Nanobody edits at the strand face of bacterial ribosomal protein uS17

An exposed phenylalanine, set on a strand between a threonine and an arginine, marked the site studied on uS17, a protein of the bacterial small ribosomal subunit. All structures and outcomes here were computed rather than measured, and real binding may differ.

Target sequence: MKTFIGTVKSAKMDKTVVVEVVTFRQHPLYLKRYKFTKRFLAHDPLGAKEGDKVQIKESRPISRRKHWQISQIIN

Starting nanobody, numbered sequentially along the chain: DVQLQESGGGSVQAGGSLTLSCTASGLAYNVDRVGWYRQAPGKERELIATIDLFGNRYYKDSVQGRFIITRDNTGDNTKSTVTLQMNRLKPEDTAVYYCNTWDVFDDEETWGQGTRVTVSS

Predicted structure:
């Protein structure tokens, strides 16, 4: 089961947060590495706040989309 | 500071298989792209396969279809294990194999110490 560390970008939805994970990609034309941020919608049973460093884990879908869940607030 | 450890090297006859592992530890953040490189005697180190944080893969033409890279991010963020399954090995695959990873924040590479693979005809 996949896990990632990210930062809570938005915590304005009921028990749902947006988590950003920073990674590298390579630009196809310039061939230089650049940082890229991927956003995940995660269920938040722990009450994380915007700016918190969190671990998210892949969970069973609650809806038609893939779902992630906060498993730990790391702060 | 990420620490990388390769394992699984050894000797095998041509046509055989080996599985290499690269374990990353000591992380405060996700292990990002991991690459496998090899260096044969008298040659420069060459990139042969990569896998990024999200599972996207690259293979050099000379190993495409024979080598399979996979990664497993366990539930512990301090570790990531990447494997390289090497099938239908040839004598020209003989080399020291290294894994490396990119550091997201300081734009630097971390390298393992290498594992030797010998393929005899």
């Amino acid at each position: 089961m996949k896990t990632f560390i990210g930062t809570v970008k938005s915590a304005k939805m009921d028990k749902t947060v947006v988590v950003e994970v920073v990674t590298f990609r390579q630009h196809p034309l310039y061939l230089k590495r650049y940082k890229f941020t991927k956003r995940f919608l995660a269920h938040d049973p722990l009450g994380a706040k915007e700016g918190d460093k969190v671990q998210i884990k892949e969970s069973r879908p609650i809806s038609r989309r893939k779902h992630w869940q906060i498993s730990q607030i790391i702060n | 500071d990420v620490q990388l450890q390769e394992s699984g090297g050894g000797s095998v006859q041509a046509g055989g298989s080996l599985t290499l592992s690269c374990t990353a530890s000591g992380l405060a953040y996700n292990v990002d792209r991991v690459g496998w490189y090899r260096q044969a005697p008298g040659k420069e180190r060459e990139l042969i396969a990569t896998i990024d944080l999200f599972g996207n893969r690259y293979y050099k033409d000379s190993v495409q279809g024979r080598f399979i890279i996979t990664r497993d991010n366990t539930g512990d963020n301090t570790k990531s294990t990447v494997t390289l399954q090497m099938n239908r090995l040839k004598p020209e695959d003989t080399a020291v194999y290294y894994c490396n990873t990119w550091d997201v924040f300081d734009d630097e590479e971390t390298w393992g110490q290498g594992t030797r693979v010998t393929v005899s005809s």

In the starting model, that phenylalanine, target F24, lay against W102 and V104 of the binder's CDR3 loop. CDR1 hydrogen-bonded to the target's strand backbone, and CDR2 covered a largely hydrophobic patch around target F4. Every edit was made in the binder, and each mutant was compared with the parent sequence, the best design up to that point.

The first mutant was N30→Y + D32→E + F54→L. N30 had hydrogen-bonded to the backbone of target I5, and D32 to target T23 and the F24 backbone, while F54 had nestled among target F4, V21, T23, K38 and F40. Predicted binding suffered greatly. No reliable pose emerged, possibly because longer CDR1 side chains displaced the hydrogen bonds while leucine underfilled the patch.

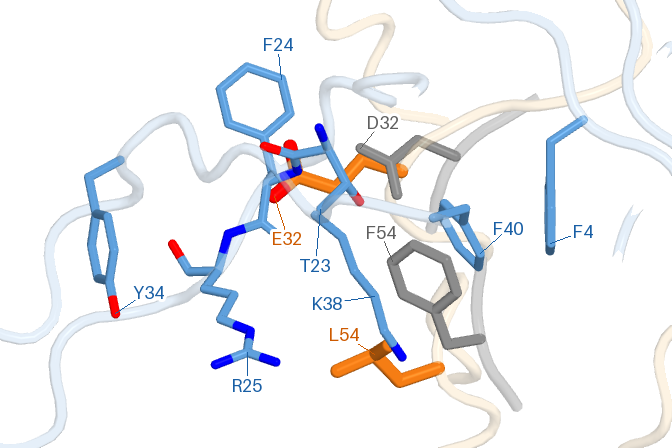
F54→L and D32→E overlaid on the parent pose, with old side chains gray, new ones orange and target residues, including F4, T23, F24 and F40, blue. In every panel, a dashed line is a polar contact in that particular model; only those that persist from model to model count as bonds in the text.

N30→F + L53→Y replaced the asparagine bonded to target I5 and a CDR2 leucine resting on target F4 and T23. The direction of predicted binding was sharply downward. The mutant could not be placed with confidence; phenylalanine may have been too bulky beside the target backbone.

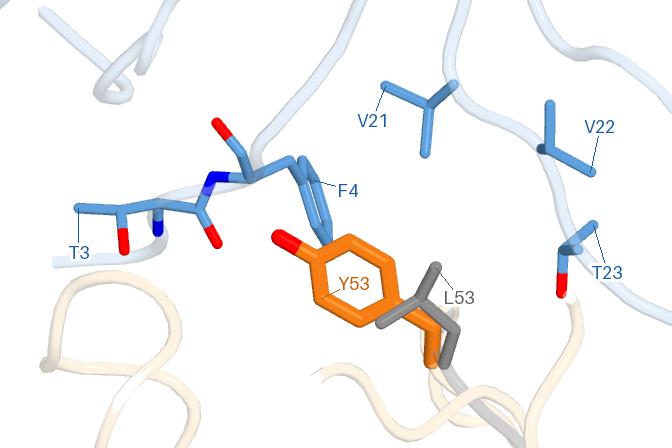
L53→Y overlaid on the parent pose, near target F4, V21 and T23.

F54→S + D103→S + F105→M removed the ring from the hydrophobic patch and altered CDR3, where D103 had grazed target F24 and F105 had no stable partner. The combination was a heavy loser for modelled binding. Its contacts were unresolved, but small, polar serine probably left the patch uncovered.

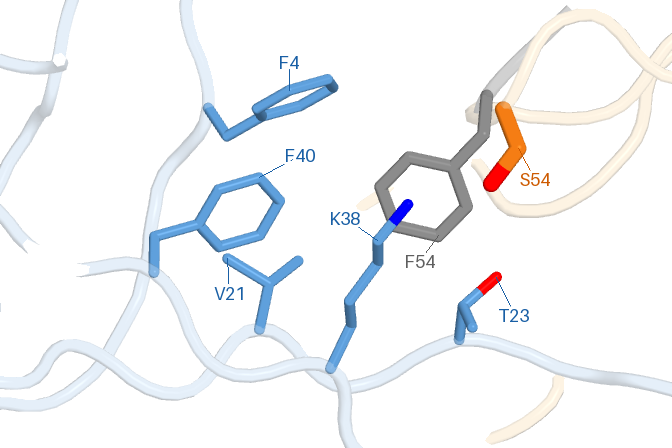
F54→S overlaid on the parent pose, near target F4, V21 and F40.

D32→Q + F54→Y + E108→Q changed the aspartate bonded to target T23 and F24, the ring beside target F40, and a glutamate without lasting contacts. Expected binding deteriorated severely, and the pose was uncertain. Glutamine, like glutamate, may have overreached the strand, and tyrosine's hydroxyl may have suited the patch poorly.

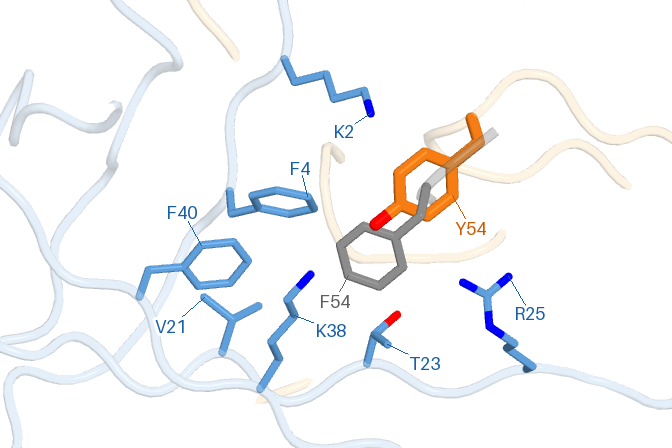
F54→Y with target F4, V21, K38 and F40.

W102→Y + D103→L + V104→S was confined to CDR3. W102 had lain against target F24 and R33, D103 had brushed target F24, and V104 had touched target V22, F24 and K35. Predicted binding moved downward. No dependable pose was found, though a smaller ring and a polar serine would plausibly bury less of target F24.

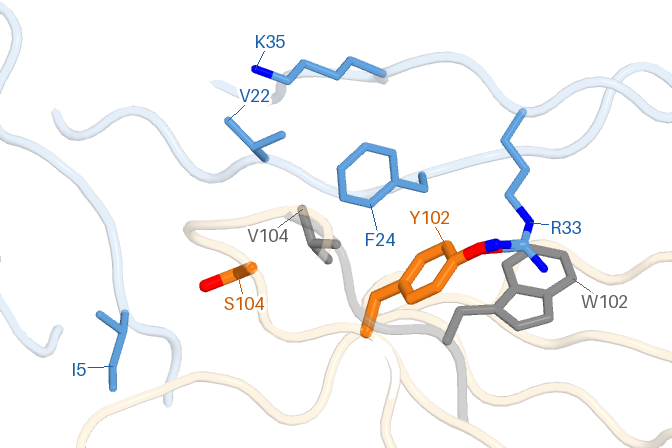
W102→Y and V104→S with target V22, F24, R33 and K35.

Y29→V + L53→I + F54→Y altered a CDR1 tyrosine lying on target I5 and the CDR2 pair covering target F4 and T23. This set counted as a loser for predicted binding. The new contacts were uncertain; reduced cover of target I5 or the added hydroxyl at position 54 could have contributed.

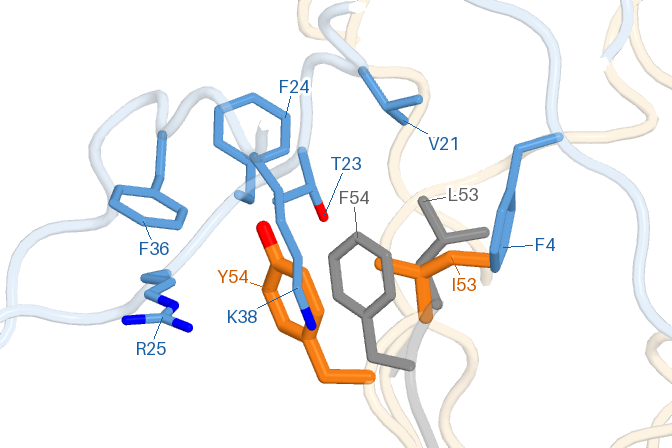
F54→Y and L53→I overlaid on the parent pose, near target F4, V21 and T23.

In N30→D + W102→V + D107→S, the old residues had respectively bonded to target I5, leaned on target F24 and R33, and formed a salt bridge with target R33. Computed binding suffered. The model settled on no pose, but valine seemed unlikely to replace the broad surface of tryptophan.

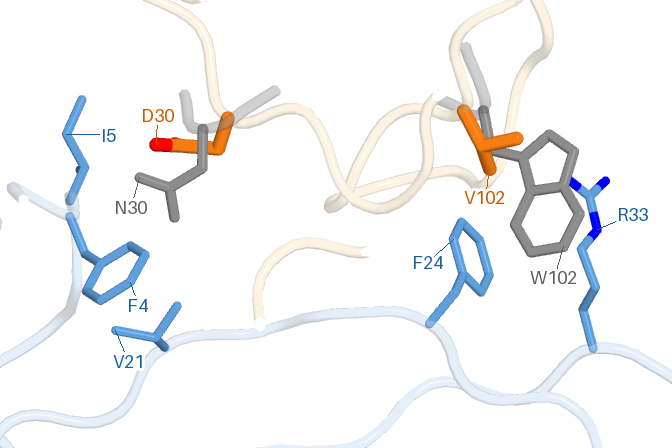
N30→D and W102→V overlaid on the parent pose, near target I5, F24 and R33.

D32→Y + F54→N + V104→I changed the aspartate bonded to target T23, the ring in the hydrophobic patch and the valine against target V22 and F24. The predicted trend in binding was steeply downward, with no trustworthy pose. Crowding at the strand and a polar amide in the patch were both plausible causes.

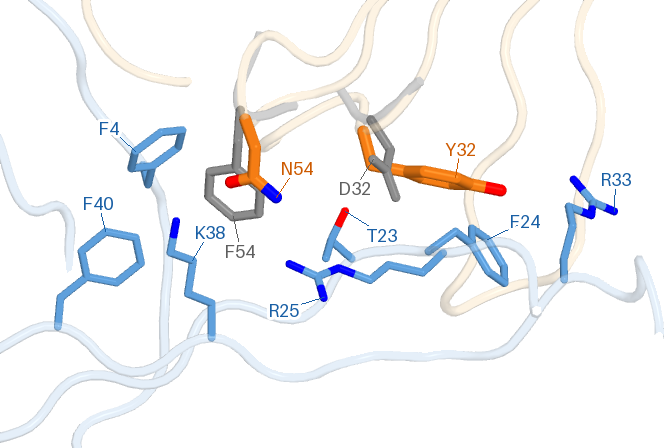
F54→N and D32→Y overlaid on the parent pose, near target F4, T23, F24 and F40.

D32→N + L53→Y + D107→G replaced the aspartate at target T23 and F24, the leucine on target F4 and T23, and the salt-bridge partner of target R33. It was a winner for predicted binding and became the parent sequence.

N32 hydrogen-bonded to target T23 and to the backbone of both V22 and F24. Y53 lay across target F4, V21 and T23 and bonded to the I5 backbone, while its own backbone bonded to T23. The G107 backbone bonded to target R33, and binder D52 gained contact with target R25, although N30 released target I5 and V104 eased away from target F24. Asparagine has aspartate's reach but can donate as well as accept hydrogen bonds, which probably suited the exposed strand. No edit could be credited alone.

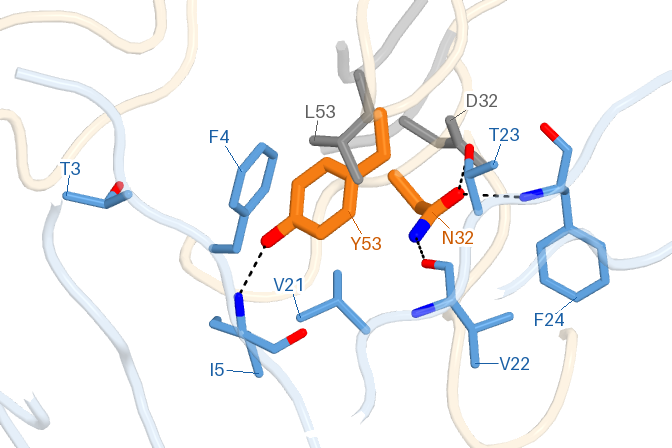
L53→Y and D32→N with target F4, I5, V22, T23 and F24.

F105→L + G107→S followed. In the new parent sequence, F105 rested on target I5 and K53, and G107 bonded to target R33. Modelled binding weakened greatly. No pose was well supported; leucine may have covered less surface, or serine may have restricted a loop shape that glycine allowed.

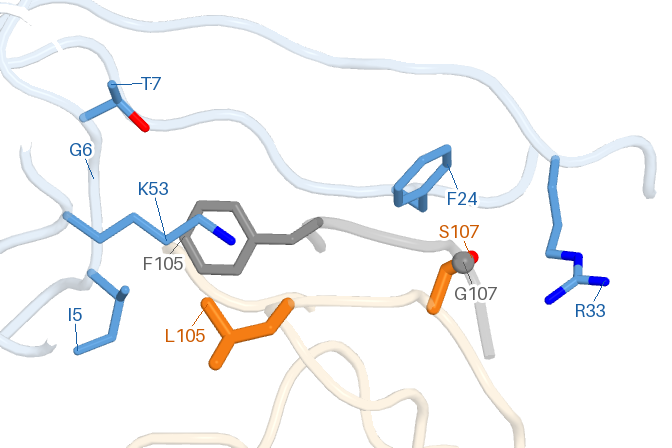
F105→L and G107→S with target I5, R33 and K53.

N32→I + F105→E + G107→F changed the same CDR3 residues, along with the asparagine bonded to target V22, T23 and F24. Expected binding headed far downward. Placement was unreliable, but the likely costs included lost side-chain hydrogen bonds at position 32 and a charge beside hydrophobic target I5.

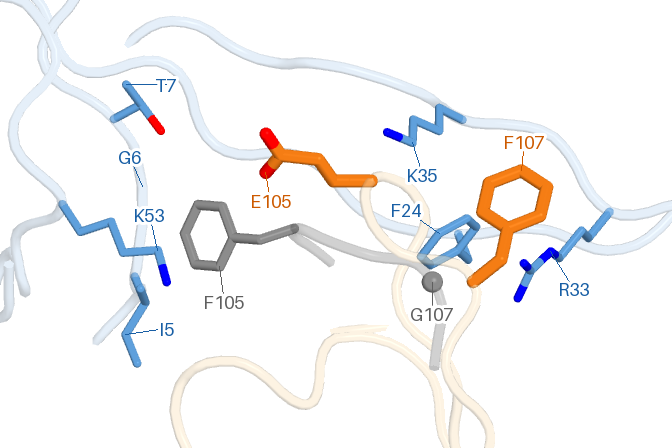
G107→F and F105→E overlaid on the parent pose, near target I5, R33 and K53.

N32→D + R33→D + Y53→I restored aspartate at the strand, replaced binder R33, which had touched target F24 and bonded to target Q26, and removed the tyrosine reaching target I5. The set was a decided loser for computed binding, by a wide margin. The pose was unresolved; adjacent carboxylates may have been poorly tolerated near the target's backbone carbonyls and F24 ring.

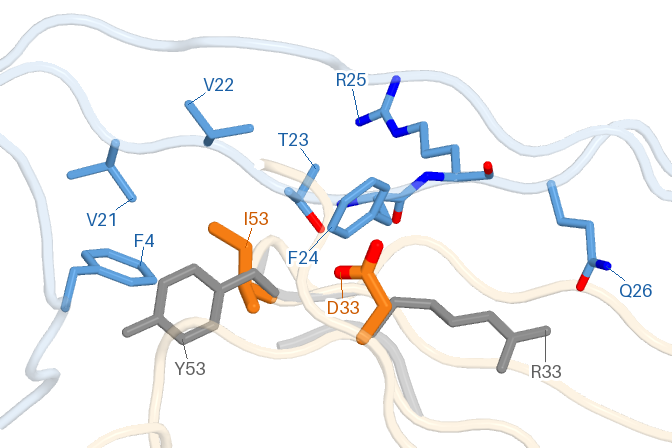
Y53→I and R33→D overlaid on the parent pose, near target F4, T23, F24 and Q26.

Y53→W + Y58→M exchanged the tyrosine on target F4, V21 and T23 and another lying against target loop residue P28. Predicted binding fell greatly, and no convincing pose remained. Tryptophan may have been too large, or methionine a poor substitute for a ring against proline.

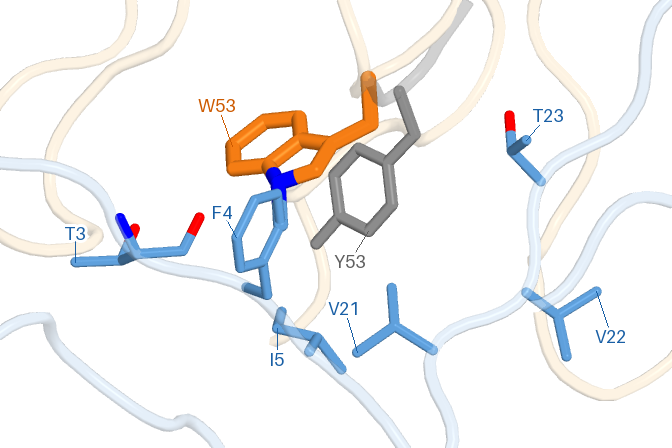
Y53→W with target F4, I5, V21 and T23.

D52→N + W102→E changed an aspartate that touched target T23 and paired with target R25, and the tryptophan against target F24, Q26 and R33. The modelled shift in binding was strongly downward. The contacts could not be assigned, but losing both a salt bridge and a large aromatic surface offered a likely explanation.

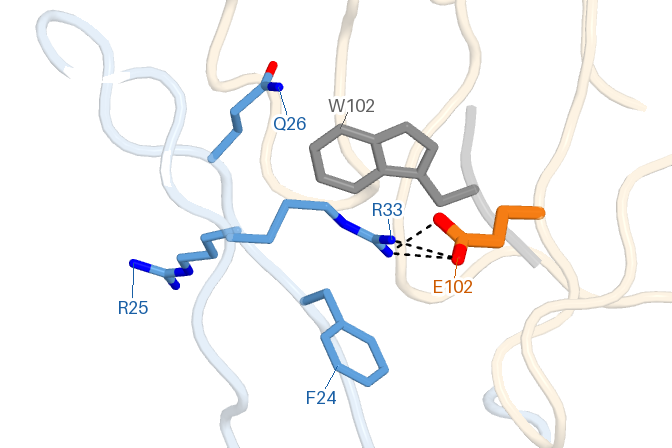
W102→E with target F24, R25, Q26 and R33.

In Y29→H + Y53→F + V104→F, Y29 had touched target I5, Y53 had bonded to that residue's backbone, and V104 had skimmed target V22 and F24. The mutant rated as a major loser for predicted binding. Without a reliable pose the cause was unclear, though a ring at position 104 may have crowded the strand.

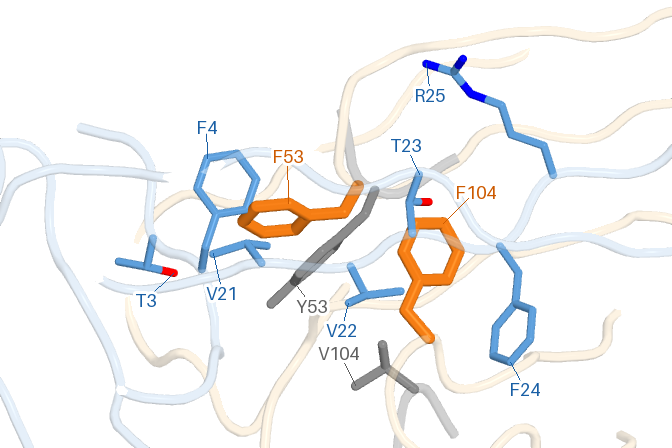
Y53→F and V104→F overlaid on the parent pose, near target F4, V22, T23 and F24.

Y29→I + F54→Q replaced the tyrosine on target I5 and the phenylalanine surrounded by target F4, V21, T23, F36, K38 and F40. Expected binding suffered badly. The pose was again uncertain, and glutamine was presumably too polar and flexible for this aromatic-rich patch.

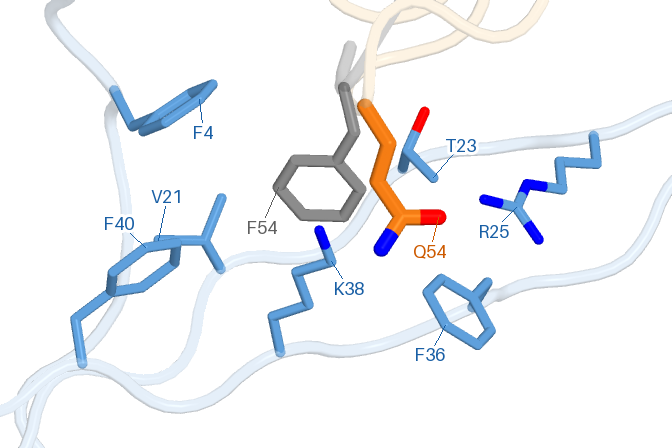
F54→Q overlaid on the parent pose, near target F4, V21, F36 and F40.

N30→M + D52→M + Y53→I changed an asparagine now without stable contacts, the aspartate paired with target R25, and the tyrosine over target F4. Computed binding turned sharply downward. No firm placement was obtained; loss of the charge pair was one plausible cause.

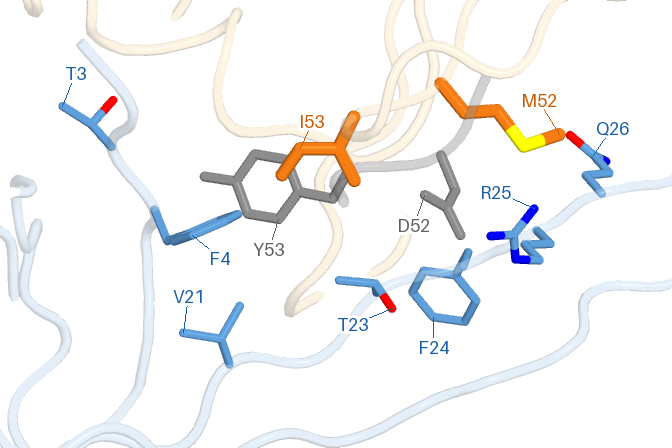
Y53→I and D52→M overlaid on the parent pose, near target F4, T23 and R25.

R33→L + Y53→I replaced the binder arginine at target F24 and Q26 and the tyrosine spanning target F4, I5, V21 and T23. The pair proved a winner for predicted binding and was carried forward.

Binder L33 settled against target F24, R25 and R33, while I53 kept only its packing and backbone hydrogen bond with target T23. Binder L47 and T50 gained contact with target Q26, and N56 with target R25. D52 stopped packing against target R25 but kept the salt bridge, W102 left target Q26, and G107 lost its bond to target R33. Leucine probably helped by removing a positive charge near the target's arginines and adding nonpolar surface beside F24, although it was never tested alone. Y53→I had also appeared in poorer mutants, so its accompanying edits evidently mattered.

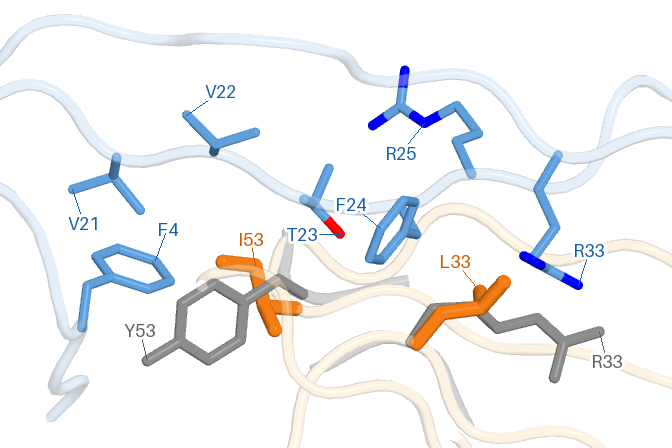
Y53→I and R33→L with target T23, F24, R25 and R33.

This mutant, equivalent to D32→N + R33→L + L53→I + D107→G on the starting nanobody, was the best overall. Its predicted binding was far better than that of the start, and its interface was modelled with moderate confidence.

Final sequence: DVQLQESGGGSVQAGGSLTLSCTASGLAYNVNLVGWYRQAPGKERELIATIDIFGNRYYKDSVQGRFIITRDNTGDNTKSTVTLQMNRLKPEDTAVYYCNTWDVFDGEETWGQGTRVTVSS

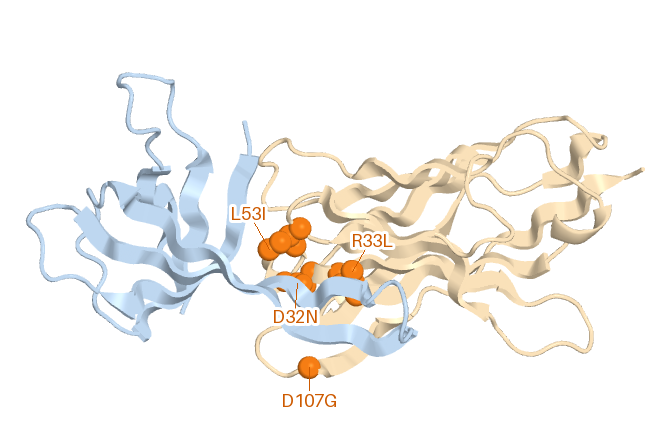
The final complex, with the target pale blue, the binder pale orange and side chains differing from the start as orange spheres.

Overall, the predictions favored a binder that hydrogen-bonded to the target strand from V22 to F24 through a short, neutral amide at position 32, with hydrophobic packing on either side. Binder F54 filled the patch around target F4, V21, F36 and F40, while L33, W102 and V104 gathered around target F24. Acidic D52 paired with target R25, aromatic Y29 and F105 covered target I5, and Y58 met target P28. Position 53 accepted tyrosine or isoleucine in suitable company, and the salt bridge from position 107 was dispensable.

The predictions disfavored every mutant that replaced F54, W102 or D52, put a longer or nonpolar side chain at position 32, or made both 32 and 33 acidic. Because edits always came in groups, these preferences remained inferences. They pointed toward keeping the aromatic contacts and the charge pair with target R25, and toward meeting target F24 with nonpolar surface despite the basic residues around it.